Scientist: What surface of the target, cytochrome P460, does this minibinder cover?

Colleague: A short helix, the acidic and polar loops nearby, and a cluster of arginines on neighbouring strands. The binder meets it mainly with its third and fourth helices. All structures and binding changes here come from a prediction model's assessment of each variant, not from measurement.

Scientist: The target sequence is: MKKSFLLFTFLLLSASLPQAEEAKVAVGNNGIAIPEGYKNFRLIGVSQRSDDQTLRAILGNDVAAEAARSGKTNPWPNGTILAKLGWKQKPSDKFPAATIPGDFTRADFMIKDSVKYASTGGWGWGRWIGMELKPYDKPDFAQECIACHSIVKDQDLEFTRPVKLP

The starting binder, our first reference, is: SYLEQIVATLEKLGGEGDYERAMKVRQAARRSSDNSDLIAGAYAALQAGDYDAFRKIADEIIRRDERSQ

The predicted pose of the binder on its target:
């Protein structure tokens, strides 16, 4: 008589503790919310401004990163989100020849939707100030952005030239 | 300074309304320090030889000042 061996597999169900909800960042007065997951966006570029002594990281979501890698950024595809994060620059204490980020200044976002943002060049424009991410509340903020960015209207209103990665 | 350069250029450019732009940009900059991006942008437009963008950015500085009053 064949004895059947029943193998009981014990499944370990790991119950995750509820994550504490982050404090909600206020929506801008133009109706634009800070994009979810921007802290995990990919590197698009870096820059320094000598007139205000700031360092900037330009990050992009997956749509932006693919467009940058393939060179298809004129125009940037719909669904592109670019985040420009800025810091006051400071010298490194351990290596004074290096300039590194100091105090955070602001986050600037460009959100590509050629239909929804047709009136503002196909881009939604958002800015949040300081570590508390207070919405910049100046009236007609998009007009201010477009005035400067009109210099690069032949590059889809975007100054950033994506860095080449090896 | 970028402000000095953009104002001096407006005073010398000789287009319709450029002298008035120079006066109004100078006044806006005295009233508020919140123009550094637009001033840097106007300087960039000058370096590119893009005088349409230069005037547009100057007009935005003026418009923001007039709305804040």
């Amino acid at each position: 008589m064949k004895k059947s061996f029943l193998l009981f597999t014990f499944l370990l169900l790991s119950a995750s503790l509820p994550q504490a909800e982050e404090a909600k960042v206020a929506v801008g007065n133009n109706g634009i919310a800070i994009p979810e997951g921007y802290k995990n966006f990919r590197l698009i570029g870096v820059s320094q401004r000598s007139d205000d002594q700031t360092l900037r990281a330009i990050l992009g979501n997956d749509v932006a990163a693919e467009a940058a890698r393939s060179g298809k950024t004129n125009p940037w595809p719909n669904g592109t989100i670019l985040a420009k994060l800025g810091w006051k620059q400071k010298p490194s204490d351990k290596f004074p020849a290096a300039t590194i980020p100091g105090d955070f200044t602001r986050a600037d976002f460009m959100i590509k939707d050629s239909v929804k943002y047709a009136s503002t060049g196909g881009w939604g424009w958002g800015r949040w100030i300081g570590m508390e991410l207070k919405p910049y509340d100046k009236p007609d903020f998009a007009q201010e952005c477009i005035a400067c960015h009109s210099i690069v209207k032949d590059q889809d209103l975007e100054f950033t030239r994506p860095v080449k990665l090896p | 300074s970028y402000l000095e350069q953009i104002v001096a250029t407006l005073e010398k450019l000789g287009g319709e309304g450029d002298y008035e732009r120079a006066m109004k940009v100078r006044q806006a900059a005295r009233r508020s320090s919140d123009n550094s991006d637009l001033i840097a942008g106007a300087y960039a437009a000058l370096q590119a030889g893009d005088y349409d963008a230069f005037r547009k950015i100057a007009d935005e500085i003026i418009r923001r000042d007039e709305r804040s009053q």

Every mutation is in the binder. The first trial is Leu38Arg/Asp50Asn. Leu38, in helix 3, rests against target Glu144, and loop residue Asp50 grazes target Ile151. Does the prediction rate it helpful, harmful or neutral?

Colleague: Harmful. The binder can no longer be placed reliably. Arginine might seem to suit a glutamate, but perhaps this spot needs leucine's compact nonpolar surface. The pair doesn't separate the causes.

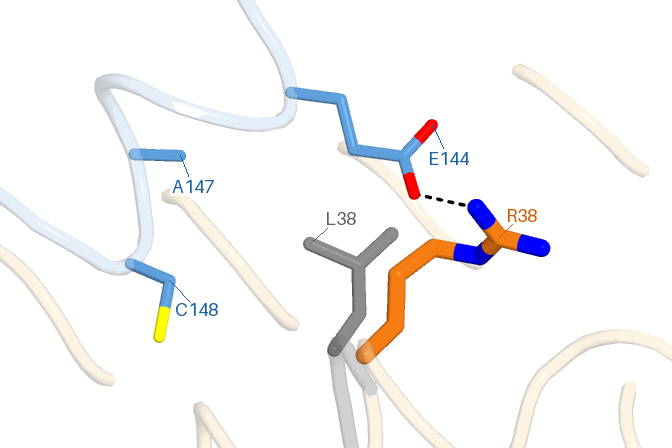
Leu38Arg near target Glu144, Ala147 and Cys148, with the old side chain gray, the new one orange and target residues blue. Dashes in these pictures mark polar contacts in a single prediction; the discussion ignores those that don't recur across predictions.

Scientist: Ala40Leu/Ala45Leu changes helix 3, where Ala40 skims target Arg49 and Asp51, and Ala45 sits against target Ile151. Is predicted binding worse or better?

Colleague: Far worse, with no trustworthy placement. Alanines let a helix approach closely, so either leucine may be too bulky.

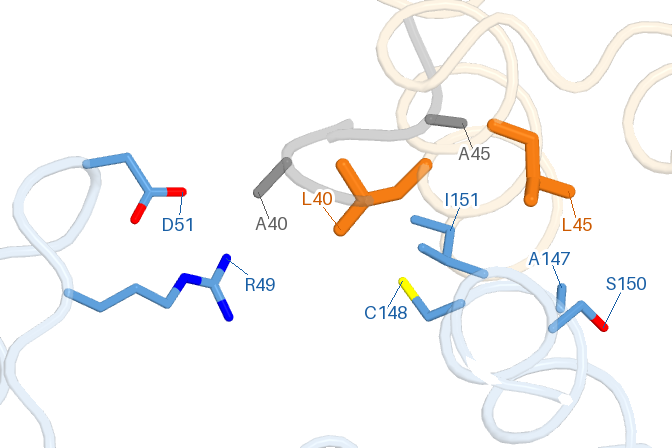
Ala45Leu and Ala40Leu, with target Arg49, Asp51 and Ile151.

Scientist: Now Asp50Asn/Ala53Ser. Ala53, in helix 4, brushes target Ser150 and Ile151. Would this be expected to help or hurt?

Colleague: Help, and it becomes the reference. Ser53 hydrogen-bonds to target Ser150 and leans on Ile151, while Asn50 remains peripheral. A small hydroxyl plausibly suits this polar spot, though the lost charge could also matter. Asn50 being tolerated points to Arg38 as the earlier problem.

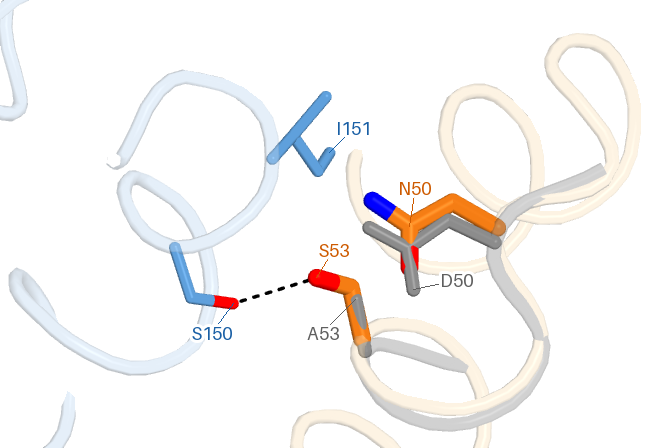
Ala53Ser and Asp50Asn beside target Ser150 and Ile151.

Scientist: Ala40Glu/Ala45Leu/Ile57Phe revisits both alanines and adds Ile57, in helix 4, which lies across target Ala147, Cys148 and Ile151. What's the predicted rating?

Colleague: It hurts badly, leaving the binding position uncertain. All three side chains grow, so crowding is a reasonable guess.

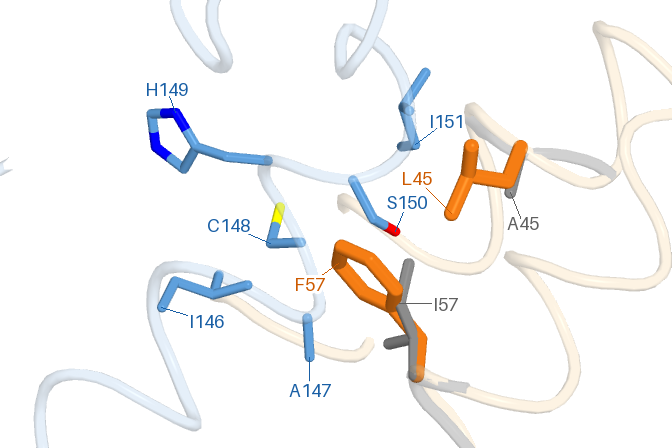
Ile57Phe and Ala45Leu, laid onto the earlier design's pose, with target Ala147, Cys148 and Ile151.

Scientist: Next is Asp34Leu/Ala45Tyr/Glu60Lys. Loop residue Asp34 hydrogen-bonds to target Tyr136, Ala45 meets target Ile151, and Glu60, in helix 4, lies along target Gln143, Glu144 and Ala147. Worse or better in the model?

Colleague: Much worse. Tyr45 hydrogen-bonds to the target backbone at Ala147 and Ile151, but Leu34 has no lasting contact and Lys60 keeps only Ala147. Binder Ser53 loses its hydrogen bond, and Ile57 leaves target Cys148 and Ile151. The tyrosine may wedge the helices apart.

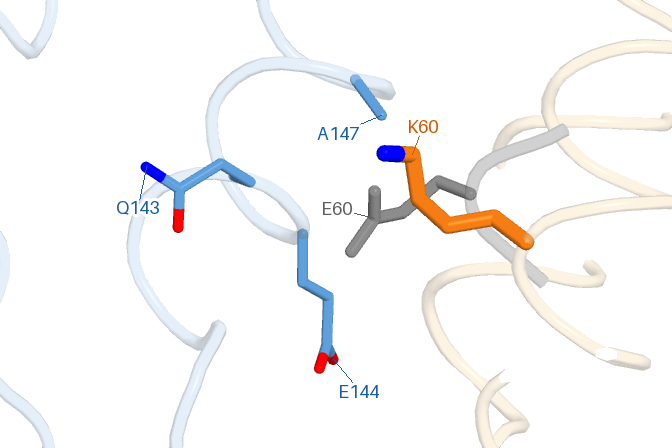
Glu60Lys with target Gln143, Glu144 and Ala147.

Scientist: In Ala44Glu/Arg63Lys, Ala44 of helix 3 just reaches target Ile151. Arg63, in helix 4, forms a salt bridge with target Asp140 and a hydrogen bond with Gln143. Should we expect help or harm?

Colleague: Harm. Lys63 keeps the charge but neither partner, and binder Arg64 no longer rests on target Glu144. Those losses may contribute, as may placing Glu44's charge near the nonpolar Ile151.

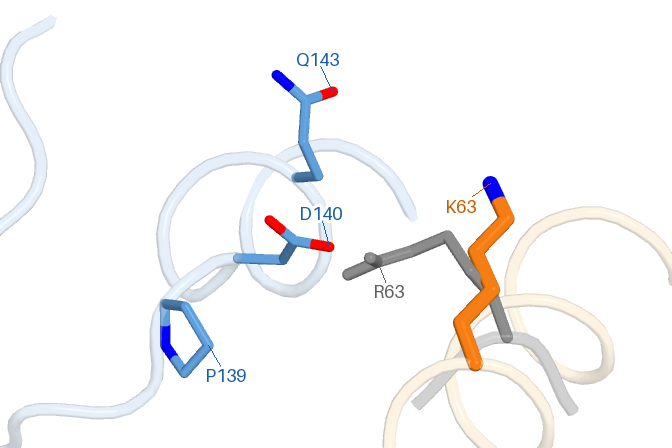
Arg63Lys near target Asp140 and Gln143.

Scientist: How does the model rate Ala44Pro/Ile57Met, at two positions facing target Ile151?

Colleague: Very harmful, with no dependable arrangement. Proline lacks the backbone hydrogen a helix needs and could distort helix 3. Methionine may also fit less well than branched isoleucine.

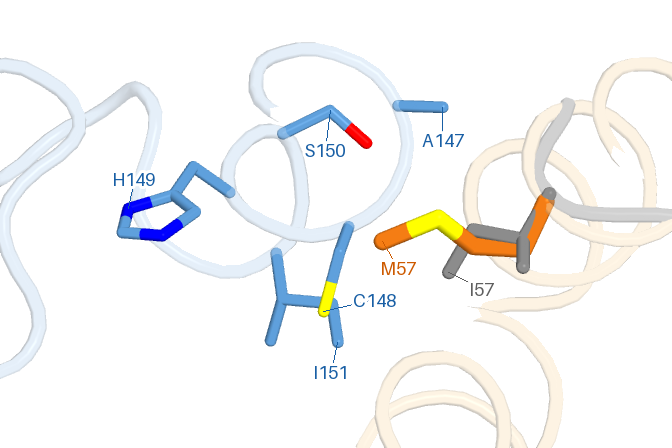
Ile57Met, laid onto the earlier design's pose, with target Ala147, Cys148 and Ile151.

Scientist: Ser36Arg/Gly41Ala is in helix 3. Ser36 skims target Arg49 and Asp51, and Gly41 skims target Cys148 and Ile151. Is computed binding worse or better?

Colleague: Far worse. Arg36 reaches target Asp52 and hydrogen-bonds to the Asp51 backbone, while Ala41 and binder Leu38 meet target Cys148. But binder Ala45, Ser53 and Ile57 each lose contact with a partner on the target helix. Even an added methyl may prop the surfaces apart, though the arginine could be responsible.

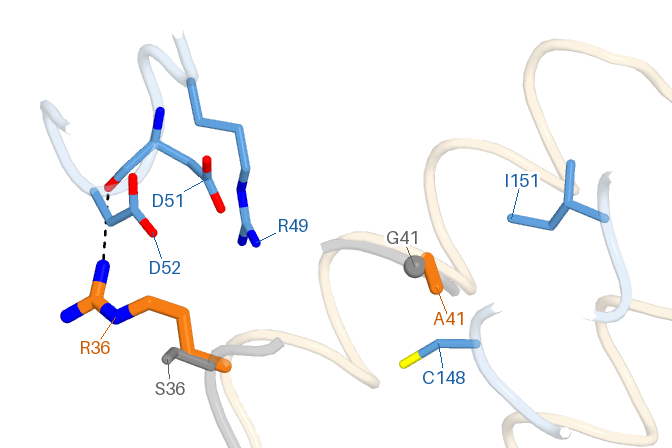
Ser36Arg and Gly41Ala with target Asp51, Asp52, Cys148 and Ile151.

Scientist: Take Asp37Thr/Ala44Leu. Asp37, in helix 3, makes salt bridges with target Arg49, Arg106 and Arg127, though target Asp52 and Glu144 are close. Ala44 borders target Ile151. Would the pair help or hurt the modelled interaction?

Colleague: Hurt greatly, and the model can't settle on a placement. Threonine cannot balance the arginines' charge, which probably matters, but Leu44 also adds bulk.

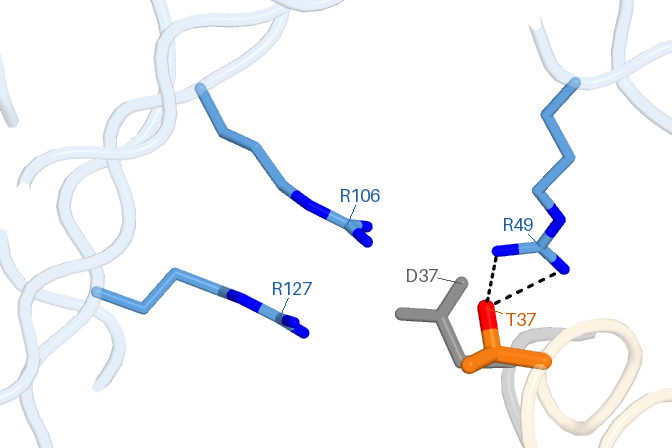
Asp37Thr facing target Arg49, Arg106 and Arg127.

Scientist: Asp34Phe/Arg63Ser replaces the partner of target Tyr136 and that of target Asp140 and Gln143. Helpful, harmful or neutral, as predicted?

Colleague: Harmful. Neither new residue holds a contact, and binder Glu60 leaves target Gln143, although binder Arg67 settles against target Asp140. Phenylalanine cannot reproduce aspartate's hydrogen bond, which may be part of the cost.

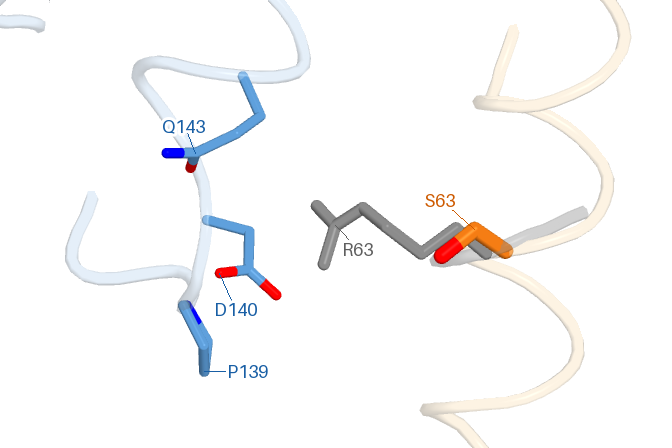
Arg63Ser near target Asp140 and Gln143.

Scientist: Arg63Gln/Arg64Gln also changes the next residue in helix 4. Arg64 hydrogen-bonds to target Tyr136 and forms a salt bridge with Glu144. Is predicted binding worse or better?

Colleague: Neither, so the reference stays. Gln63 loses its partners, but Gln64 hydrogen-bonds to target Lys138 and Glu144, and binder Asp34's backbone also reaches Lys138. Either these compensate, or Arg63 matters less than the earlier pairs suggest.

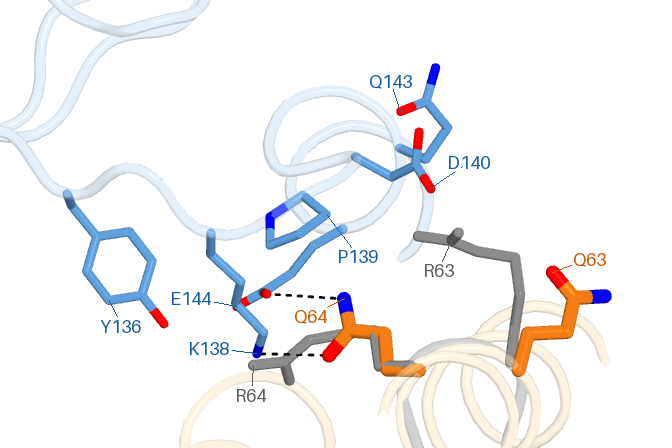
Arg64Gln and Arg63Gln with target Tyr136, Lys138, Asp140, Gln143 and Glu144.

Scientist: In Lys56Leu/Glu60Val, Lys56 of helix 4 grazes target Ala147 and Ser150, and Glu60 spans target Gln143, Glu144 and Ala147. Is it expected to help or hurt?

Colleague: Help, giving a new reference. Leu56 covers target Ala147 and Val60 rests on Glu144, though binder Ile57 slips off target Ile151. Nonpolar side chains probably suit this helix face, and valine removes a negative charge beside Glu144.

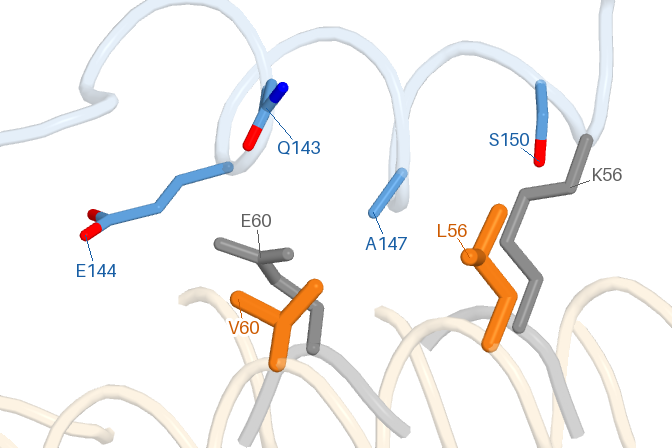
Glu60Val and Lys56Leu with target Gln143, Glu144, Ala147 and Ser150.

Scientist: For Tyr2Arg/Gly17Ala, Tyr2 in helix 1 leans on target Asp51, while loop residue Gly17 has no lasting target contact. How does the prediction rate it?

Colleague: Neutral, and it isn't kept. Arg2 forms a salt bridge with target Asp51 and Ala17 stays clear, while binder Asp34 and Arg64 lose some contact with target Tyr136. A bridge at the rim may add little because water competes for both charges.

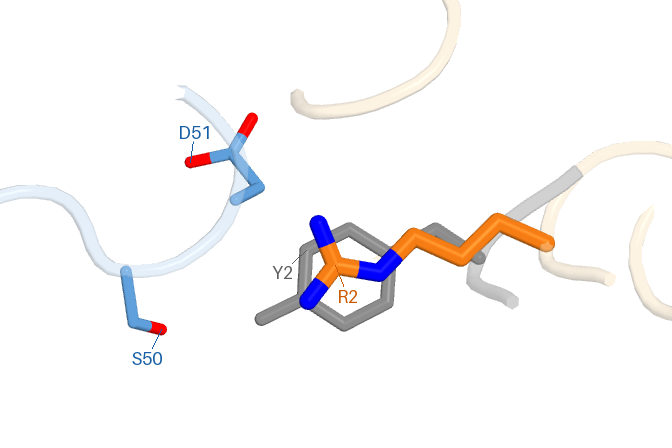
Tyr2Arg beside target Ser50 and Asp51.

Scientist: Asp34Leu/Ile57Trp alters the partner of target Tyr136 and the residue covering target Ala147 and Cys148. Worse or better in the model?

Colleague: Much worse, and the binder shifts. Trp57 reaches target Cys148, Ile151 and Phe159, but Leu34 has no partner, binder Tyr2 leaves target Asp51, and binder Asp37 loses target Arg106. The large ring probably finds room by displacing other interactions.

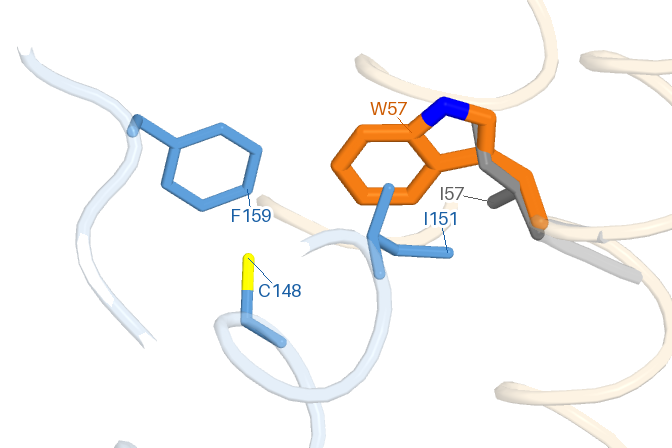
Ile57Trp, with the old binder laid onto the new pose, beside target Cys148, Ile151 and Phe159.

Scientist: Asn50Asp/Ser53Ala/Leu56Gln restores two starting residues and changes a third. Asn50 skirts target Ser150 and Ile151, Ser53 bonds to Ser150, and Leu56 covers target Ala147. Would you expect help or harm?

Colleague: Neither, really, and the reference stands. The Ser150 hydrogen bond goes, and all three residues touch only lightly. The contacts don't explain that tolerance. It hints that Val60, still present, matters more than Leu56.

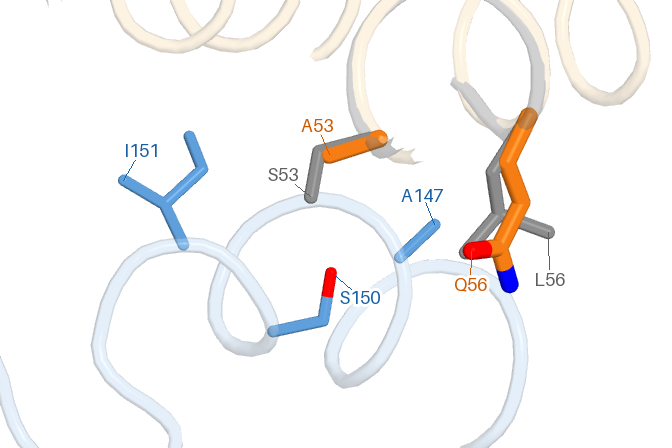
Ser53Ala and Leu56Gln with target Ala147, Ser150 and Ile151.

Scientist: Asn50Leu/Leu56Tyr/Arg64Phe changes residues facing target Ile151, Ala147, and Tyr136 and Glu144, respectively. What's the predicted rating?

Colleague: Very harmful. Leu50 meets target Ile151, Tyr56 keeps Ala147, and Phe64 lies against Lys138, Asp140 and Glu144. Binder Ser53, Ile57 and Val60 each lose a partner. A ring that cannot hydrogen-bond seems poorly suited to those charged groups, although the other changes may contribute.

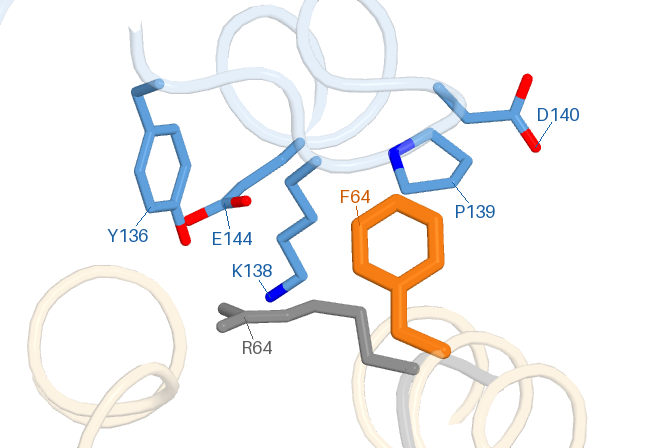
Arg64Phe among target Tyr136, Lys138, Asp140 and Glu144.

Scientist: Consider Tyr2Arg/Ile57Met/Arg67Glu. Tyr2 touches target Asp51, Ile57 covers target Ala147 and Cys148, and Arg67, in helix 4, makes a salt bridge with target Asp140. Is computed binding worse or better?

Colleague: Far worse. Arg2 only brushes the target, and Met57 keeps the old contacts and adds Ile151, but Glu67 puts like charge beside Asp140. Repulsion is a likely cause, though methionine at 57 has now appeared in two poor variants.

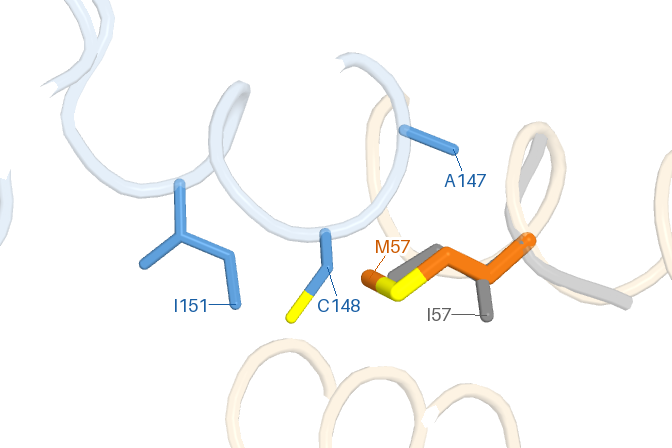
Ile57Met with target Ala147, Cys148 and Ile151.

Scientist: In Tyr2Arg/Ala48Leu/Arg64Lys, Tyr2 meets target Asp51, Ala48 in helix 3 has no steady partner, and Arg64 engages target Tyr136 and Glu144. Would it help or hurt the predicted interaction?

Colleague: Help, so it becomes the reference. Arg2 rests on target Asp51 and Leu48 grazes Ile151. Lys64 gives up Tyr136 but keeps the Glu144 salt bridge, while binder Val60 gains target Ala147. The helices may sit together more snugly, but no single mutation can be credited.

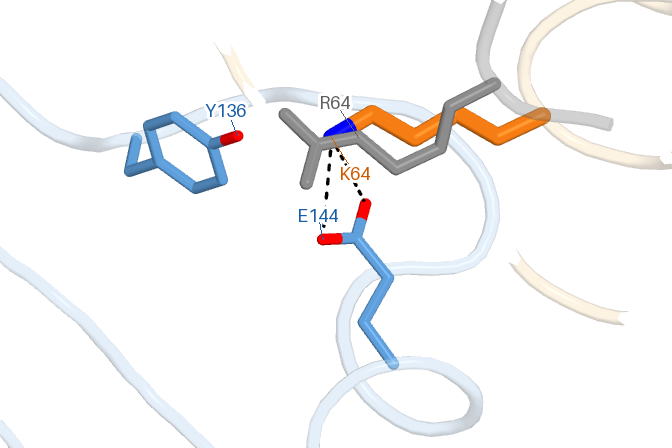
Arg64Lys with target Tyr136 and Glu144.

Scientist: Which design is best overall?

Colleague: That one, carrying Tyr2Arg/Ala48Leu/Asp50Asn/Ala53Ser/Lys56Leu/Glu60Val/Arg64Lys. It is predicted to bind far better than the start, with a confidently modelled interface.

Its sequence is: SRLEQIVATLEKLGGEGDYERAMKVRQAARRSSDNSDLIAGAYAALQLGNYDSFRLIADVIIRKDERSQ

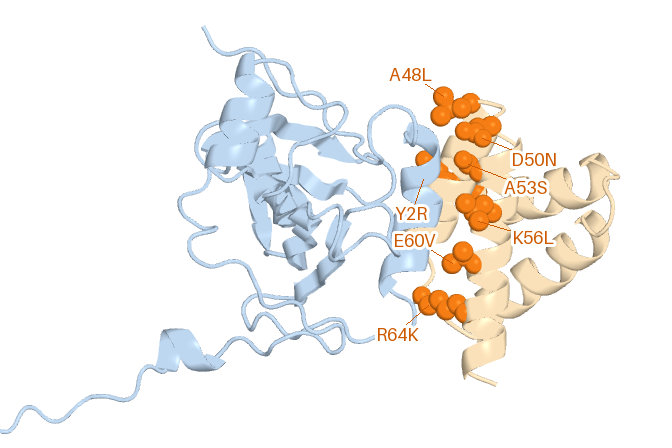
The final complex, with the target pale blue, the binder pale orange and side chains that differ from the start as orange spheres.

Scientist: So what does this target want from a binder?

Colleague: The predictions favor a close nonpolar fit along the target helix from Glu144 to Ile151, supplied by binder Leu38, Ala45, Ile57 and Val60, with small residues at 40, 41 and 44. Around that, they favor binder Asp37 against the target's arginine cluster, a hydrogen-bonding residue at 34 for target Tyr136, lysine or another polar side chain at 64 for target Glu144, and positive charge at 67 for target Asp140. Binder positions 2, 50, 53, 56 and 63 look more forgiving.

Since the mutations come in groups, each preference is an inference. The patterns to avoid are extra bulk at binder positions 45 and 57, proline within helix 3, acid beside target Asp140, and greasy replacements for the polar contacts. New contacts bring no predicted gain when the existing fit is lost to make room for them.